# Shaping a minibinder against a restriction endonuclease domain-containing protein

The starting design was a 70-residue minibinder set against the strands and loops of a restriction endonuclease domain-containing protein from Actinomycetes. All structures and binding effects described here were computed, and none was measured experimentally.

Target sequence: MSITSPSSTLHDTAVRQIARSMFSFANGEVYPGLINPTWGTYTNVAGEQNMPVHHRWEGTLWPDIVMVDTERANSPRLIVEVETEETINETTLDRVWKLDMDECPIFYLFVPAGTATKAAELLLKFRGMCKIPRALYTYEFDDLYNVVVTPV

Starting binder: MKIDYKKMYKDFELLKSFKEKGLKVEIYRNPKTGAVWALLINEKKGFLGFSFPTEDIEDALEGIKALLEN

In silico complex, binder last:
Amino acid sequence: MSITSPSSTLHDTAVRQIARSMFSFANGEVYPGLINPTWGTYTNVAGEQNMPVHHRWEGTLWPDIVMVDTERANSPRLIVEVETEETINETTLDRVWKLDMDECPIFYLFVPAGTATKAAELLLKFRGMCKIPRALYTYEFDDLYNVVVTPV
Amino acid sequence: MKIDYKKMYKDFELLKSFKEKGLKVEIYRNPKTGAVWALLINEKKGFLGFSFPTEDIEDALEGIKALLEN
């Protein structure tokens, strides 16, 4: 039986820890957000996709973390993507980040430590999105496999 | 796990601090990158809200306003 690669397992671990610690959410449960009590946070990891975002032209998106307004048809209010070294590229910009930002103007990006410059350069290619701040963090794991995040 | 935002931003320069709609707002600059970060702080639950890329404090303030109006 093929087992989830170490990179994919660490990715999903980071998604869950970031969601719980920074976006007030456990997978599959709805929590009020800090700003609006009707917002809920969901994760979409391998084998457990909990909350879709519908793109007007490209179909269904599964952002790693999405905060939705649970009283307004789960309208997406904030999207988070967690990347690995392998996924920081123009394909991901064009097929994932831009599509997320078409449907949700608040976008958070978490990238491995040491990759912040590459990610920042890719984000600059999408200049029409300057009206709403976007966040960039690096992440890494400590010796106990807890995620440590650093704002860029 | 709970994020300790004071440690996360300890080396950043505080530009502005105020309260809005029951939240504490702190705006920082990362001296290494020049990025301006906005923090919306619910002292009971932690923090939410950051800016990147932002050229200055005015863009950060506009982002905070947009978040608070949603």

The binder's third strand laid Trp37 across target Ala135, Leu136, Tyr137, Pro151 and Val152. Its fourth strand hydrogen-bonded to target Tyr108 and Arg134 and supplied the hydrophobic Leu48, Phe50 and Phe52. Binder Met8, Tyr9 and Phe12, in and just after the first helix, gathered around target Pro151.

## The strand face and the patch around target Pro151

The first trial changed binder leucine 48 to isoleucine, phenylalanine 52 to glutamate and aspartate 59 to asparagine, and was predicted to be damaging. Leu48 had rested on target Leu34 and Ile35, and Phe52 on a patch including Leu123 and Leu136. A charge may have suited that patch poorly, though the variant could not be placed reliably.

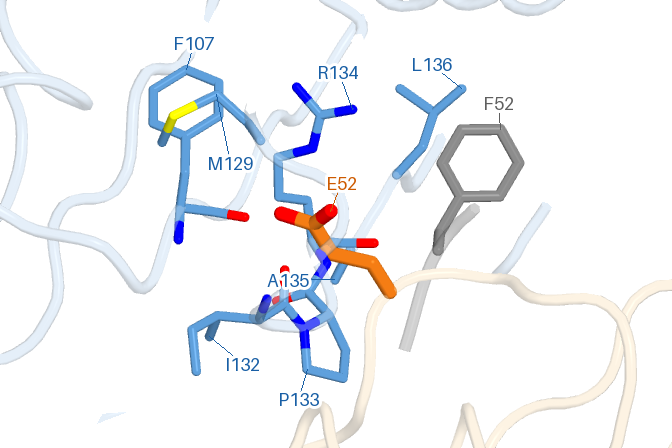
Phenylalanine 52 to glutamate, overlaid on the earlier pose near target Arg134, Ala135 and Leu136, with the old side chain gray, the new one orange and target residues blue. Dashes in these pictures mark polar contacts in a single prediction; a bond that most other predictions lack is treated as absent in the text.

Changing tyrosine 9 to glutamine and lysine 45 to aspartate was expected to hurt. Tyr9 had leaned on target Pro151, while Lys45 only grazed Pro32. Aromatic rings pack well on proline, so losing one may have mattered, but no dependable pose emerged.

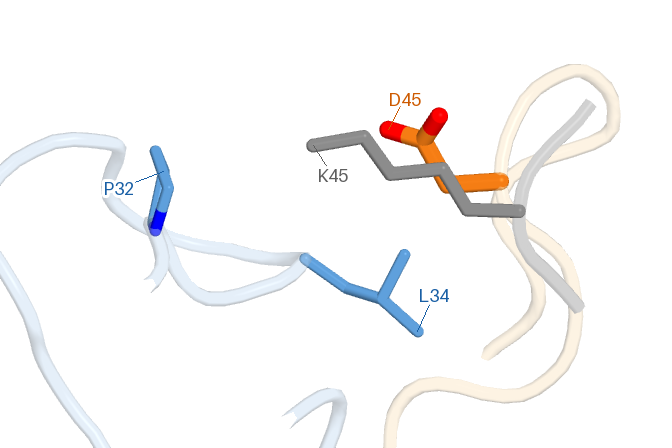
Lysine 45 to aspartate, overlaid on the earlier pose beside target Pro32 and Leu34.

A trial combining tryptophan 37 to phenylalanine, phenylalanine 52 to alanine and leucine 68 to isoleucine scored below the start. Its placement was uncertain. Both aromatic positions shrank, and phenylalanine lacks the ring NH that probably gave Trp37 its hydrogen bond to the target's Val152 backbone.

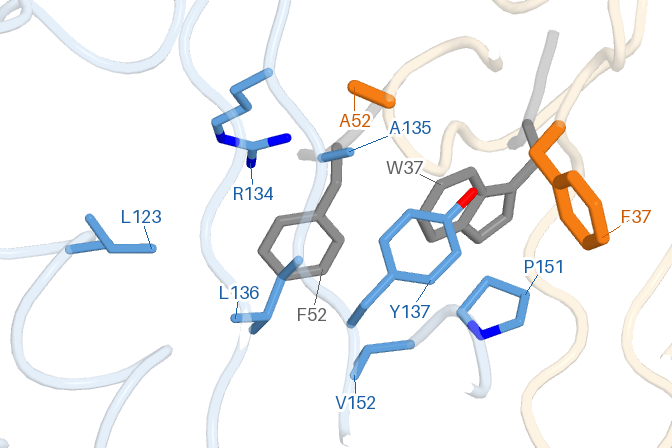
Phenylalanine 52 to alanine and tryptophan 37 to phenylalanine, with target Leu123, Tyr137 and Val152.

Together, tyrosine 9 to methionine, asparagine 30 to phenylalanine and tryptophan 37 to phenylalanine were predicted to destabilize the complex. All three positions had faced target Pro151. The binding mode was unresolved, but hydrophobicity alone was apparently not enough there.

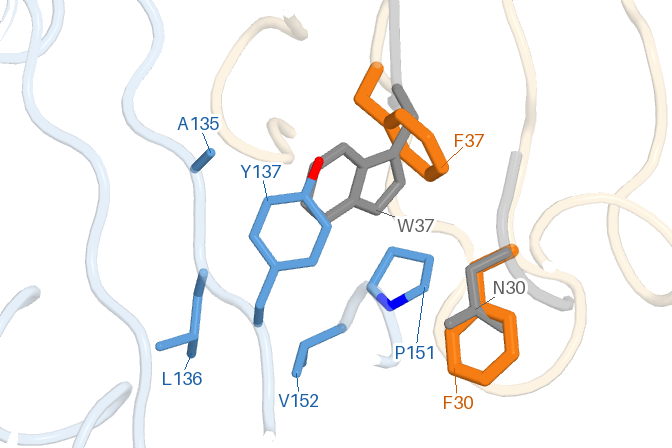
Tryptophan 37 and asparagine 30, each to phenylalanine, overlaid on the earlier pose near target Pro151 and Val152.

Replacing phenylalanine 12 with leucine and phenylalanine 52 with methionine was predicted to be damaging. The rings had met target Pro151 and the Leu123 patch, respectively. Their flat shapes may have fitted better than aliphatic chains, although the variant had no trustworthy pose.

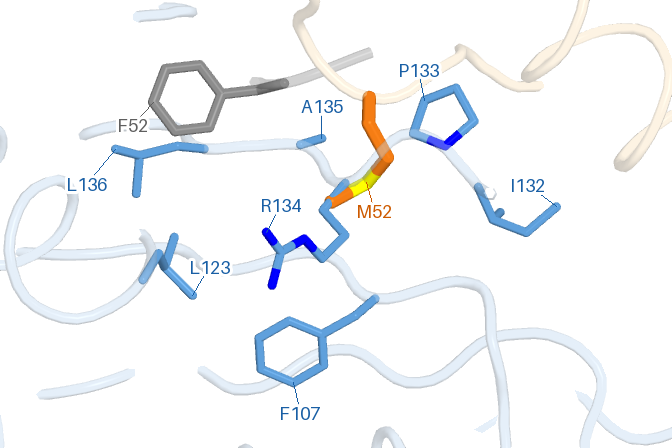
Phenylalanine 52 to methionine, overlaid on the earlier pose among target Leu123, Arg134 and Leu136.

Isoleucine 3 to glutamate, tryptophan 37 to phenylalanine and phenylalanine 50 to leucine were jointly expected to hurt. Ile3 had touched target Ser21 and Met22, and Phe50 had covered Met22, Tyr108 and Tyr137. Thinner hydrophobic cover was a plausible cause, with the new contacts left uncertain.

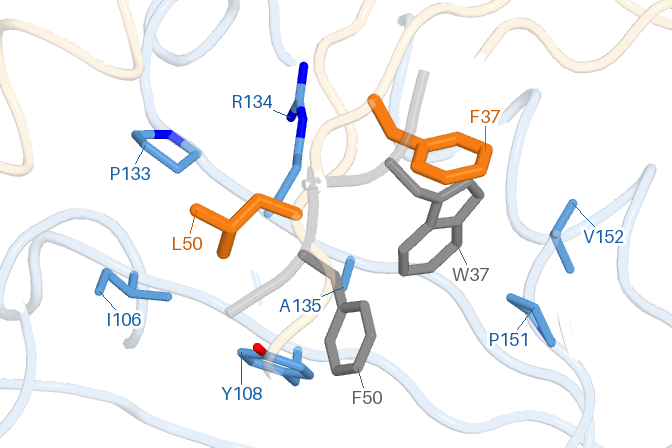
Phenylalanine 50 to leucine and tryptophan 37 to phenylalanine, with target Ile106, Tyr108 and Pro151.

The next trial, asparagine 30 to isoleucine, phenylalanine 52 to methionine and aspartate 59 to glutamate, scored below the start. It yielded no clear arrangement. Only Phe52 had made substantial target contact, so its loss was the likeliest cause.

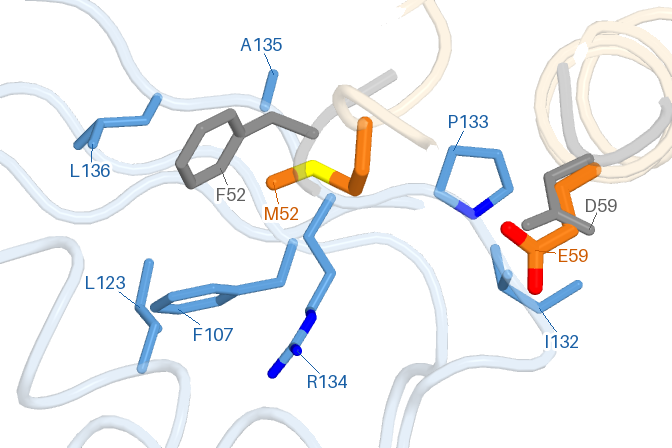
Phenylalanine 52 to methionine and aspartate 59 to glutamate, overlaid on the earlier pose with target Leu123, Arg134 and Leu136.

Methionine 8 to valine with asparagine 30 to leucine was predicted to destabilize the complex. Met8 had reached target Pro151 from the first helix. Valine is shorter and less suited to helices, though without a reliable pose that explanation remained tentative.

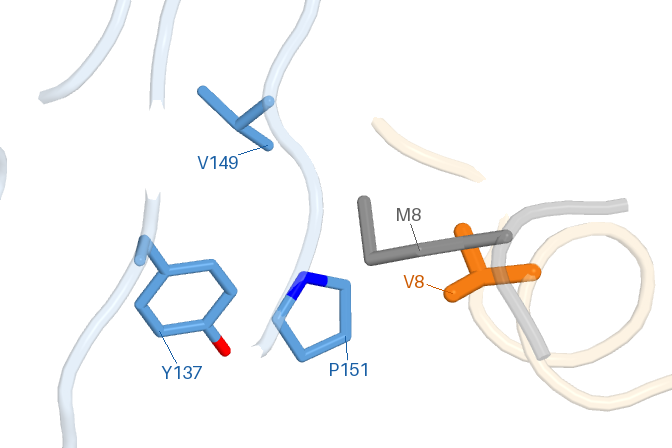
Methionine 8 to valine near target Tyr137, Val149 and Pro151.

## The fourth strand beside target Tyr108 and Arg134

Changing glycine 49 to proline and serine 51 to aspartate was predicted to be strongly advantageous. Pro49 kept the backbone hydrogen bond to target Tyr108 and added packing against it. Where Ser51 had merely brushed the target, Asp51 packed against Arg134 and Ala135, formed a salt bridge and a backbone pairing with Arg134, and hydrogen-bonded to the Leu136 backbone.

The binder shifted, with Phe52 giving up its own backbone pairing to target Arg134 and Phe47 gaining a hydrogen bond to target Tyr31. Proline's rigidity and aspartate's complementary charge may both have contributed. Both replacements were carried forward in the best design so far.

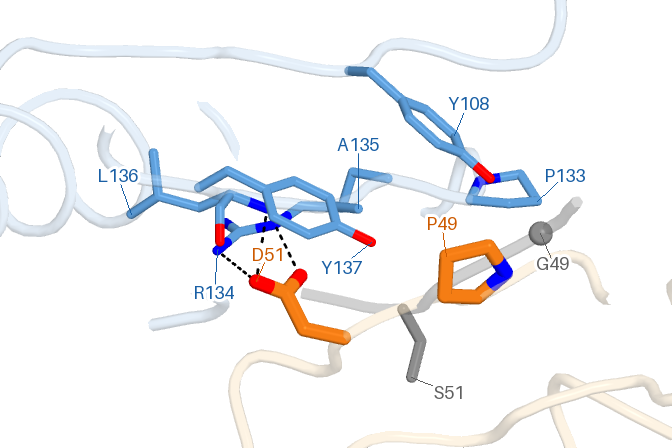
Serine 51 to aspartate and glycine 49 to proline, with target Tyr108, Arg134 and Leu136.

On that background, phenylalanine 47 to tyrosine, aspartate 51 to glutamate and leucine 68 to alanine were expected to hurt. Tyr47 retained the bond to target Tyr31, but Glu51 lost the Arg134 salt bridge and the Leu136 hydrogen bond, suggesting that length mattered as well as charge. Ala68 also let go of target Leu34.

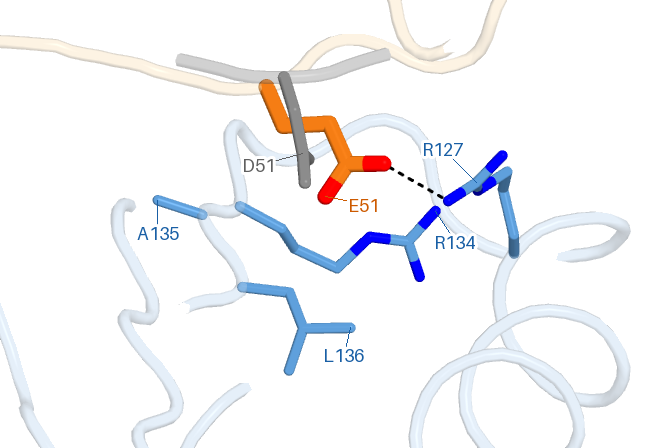
Aspartate 51 to glutamate near target Arg127, Arg134 and Leu136.

Alanine 35 to valine with phenylalanine 50 to leucine was predicted to be tolerated, scoring about level, and was not kept. Val35 settled against target Val152, while Leu50 held Pro133 but lost Ile106 and Tyr108. Gains elsewhere, including a backbone bond from binder Ile3 to target Ser21, may have offset the losses.

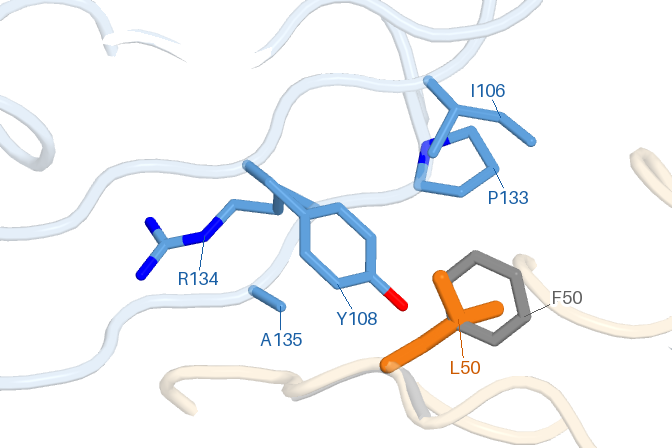
Phenylalanine 50 to leucine beside target Ile106, Tyr108 and Pro133.

## The binder's helices and the rim of the interface

Tyrosine 9 to isoleucine with leucine 67 to tryptophan scored far below the best design so far. Ile9 lost the hydrogen bond to target Tyr137 and the contact with Pro151. On the second helix, Trp67 exchanged target Leu34 and Pro133 for Ile35, Trp39, Pro105 and Ile106. The binder moved, perhaps to accommodate this bulk, and its Asp51 salt bridge broke.

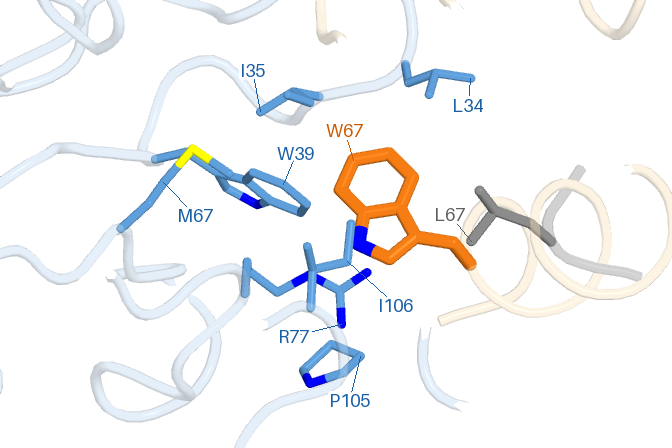
Leucine 67 to tryptophan among target Leu34, Ile35, Trp39 and Ile106.

A trial of lysine 2 to alanine, methionine 8 to isoleucine and leucine 40 to valine was predicted to be damaging. In the shifted pose, Val40 still met target Leu34, but Lys2's salt bridge to target Glu29 was gone. The branched Ile8 also failed to reproduce methionine's packing against target Tyr137 and Pro151.

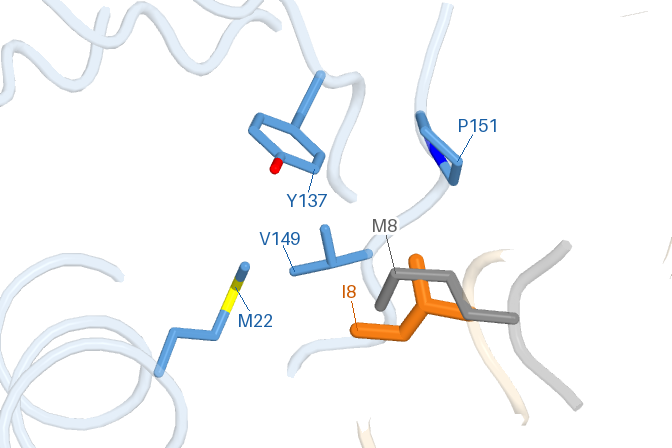
Methionine 8 to isoleucine near target Met22, Tyr137 and Pro151.

Alanine 35 to valine, lysine 45 to valine and glutamate 55 to lysine were together predicted to stabilize the complex, and all were carried forward. Val35 only skimmed target Val152, Val45 lay against Glu29 as lysine had, and Lys55 sat in a loop without lasting target contact. Binder Ile3 regained target Ser21 while Phe50 lost target Tyr108. These small differences did not explain the gain.

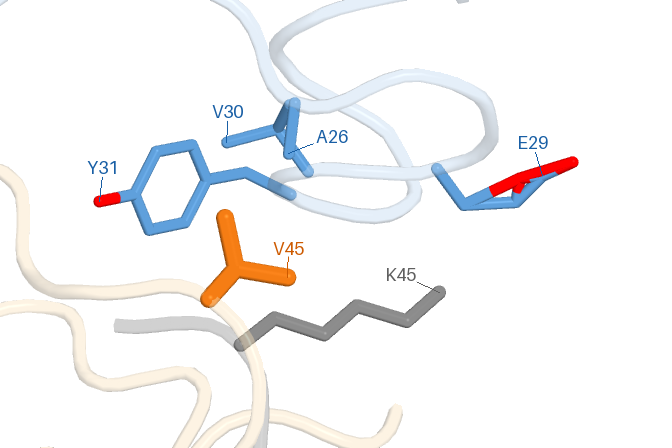
Lysine 45 to valine beside target Ala26, Glu29, Val30 and Tyr31.

## The aromatic contacts from target Pro133 to Tyr137

Changing leucine 23 to phenylalanine, glycine 46 to aspartate and phenylalanine 50 to methionine was expected to hurt greatly. Phe23 lost target Tyr31 and Met50 lost target Ile106. Asp46 now pressed on target Pro32, and binder Asn42 released target Val30 and Tyr31, suggesting crowding along that loop.

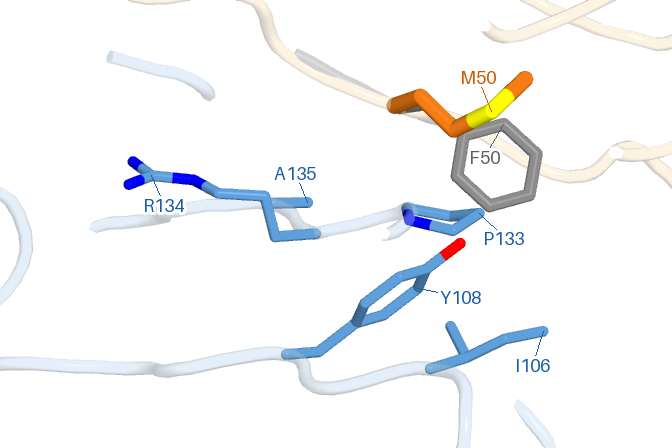
Phenylalanine 50 to methionine near target Ile106, Tyr108 and Pro133.

Lysine 44 to glutamate with phenylalanine 50 to leucine scored far below the best design so far. Phe50 had touched target Ile106 and Pro133, Lys44 had no regular partner, and the variant's placement was unclear. Because Leu50 had been tolerated in one earlier combination, the charge reversal or the changed background may have mattered.

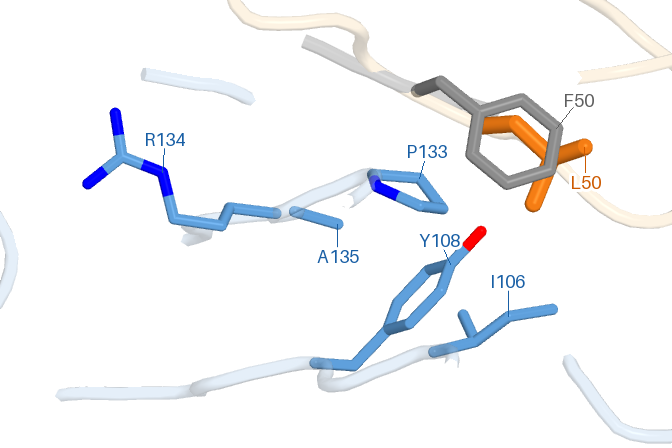
Phenylalanine 50 to leucine with target Ile106, Pro133 and Arg134.

Methionine 8 to tyrosine, tryptophan 37 to isoleucine and phenylalanine 50 to tyrosine were predicted to be severely damaging as a set. No convincing pose resulted. Met8 and Trp37 had shared target Tyr137 and Pro151, and isoleucine probably could not span the surface that tryptophan had covered.

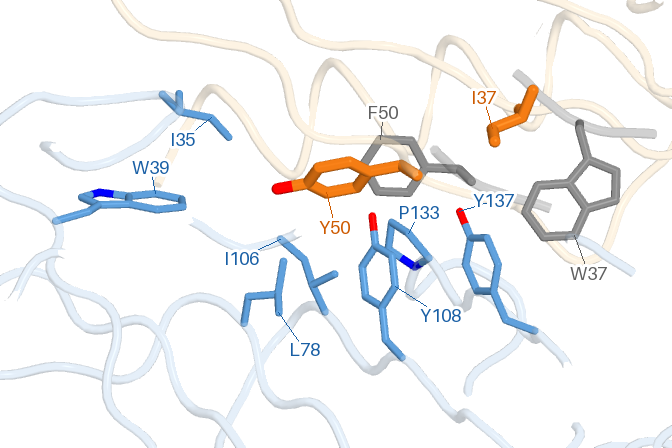
Phenylalanine 50 to tyrosine and tryptophan 37 to isoleucine, with target Ile106, Pro133 and Tyr137.

Combining asparagine 30 to tyrosine, tryptophan 37 to glycine and proline 53 to aspartate was predicted to destabilize the complex sharply. Gly37 kept none of tryptophan's contacts, and Tyr30 lost the hydrogen bond to the target's Val152 backbone. Asp53 found a salt bridge with target Arg127, but the binder shifted and Asp51 lost its bridge to target Arg134.

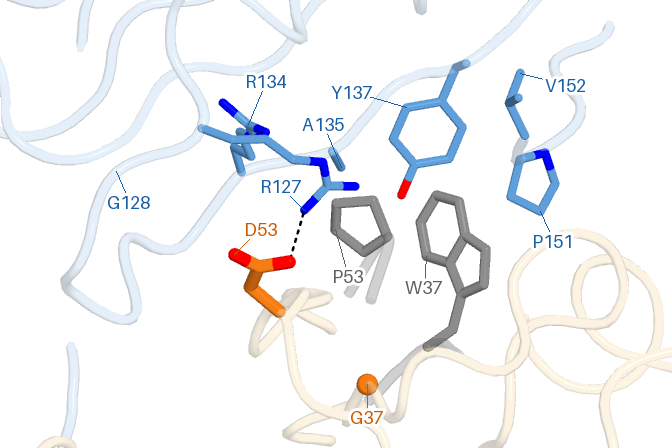
Tryptophan 37 to glycine and proline 53 to aspartate, with target Arg127, Arg134, Tyr137 and Val152.

## The interface as a whole

The best design overall carried glycine 49 to proline, serine 51 to aspartate, alanine 35 to valine, lysine 45 to valine and glutamate 55 to lysine. It scored far above the start, and its interface was predicted with confidence.

Final binder: MKIDYKKMYKDFELLKSFKEKGLKVEIYRNPKTGVVWALLINEKVGFLPFDFPTKDIEDALEGIKALLEN

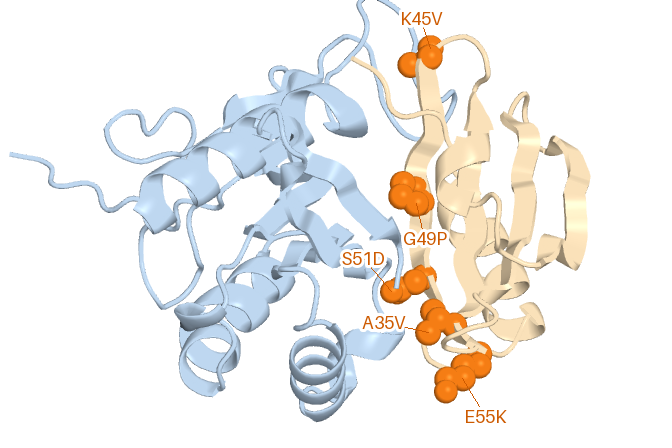
The final complex, with the target pale blue, the binder pale orange and side chains that differ from the start as orange spheres.

The predictions favored a fourth strand with proline at binder position 49 against target Tyr108 and a short acidic side chain at 51 beside target Arg134, a pair introduced only together. They also favored tryptophan at 37, spanning target Ala135 to Tyr137, Pro151 and Val152. Around these sat binder Met8, Tyr9 and Phe12 on target Pro151, Phe50 on target Ile106 and Pro133, and binder leucines along the target's Tyr31 to Leu34 loop. Binder Asn30 and Asn42 supplied hydrogen bonds to the target backbone.

The predictions disfavored combinations that shrank Trp37, lengthened Asp51, put a branched side chain at 8, removed the ring at 9 or enlarged Leu67. Variants replacing Phe52 fared poorly in the starting design, whereas leucine at 50 depended on context. Because every trial combined replacements, these preferences remained inferences, but new contacts at the edges were not expected to repay the loss of central packing and the Arg134 salt bridge.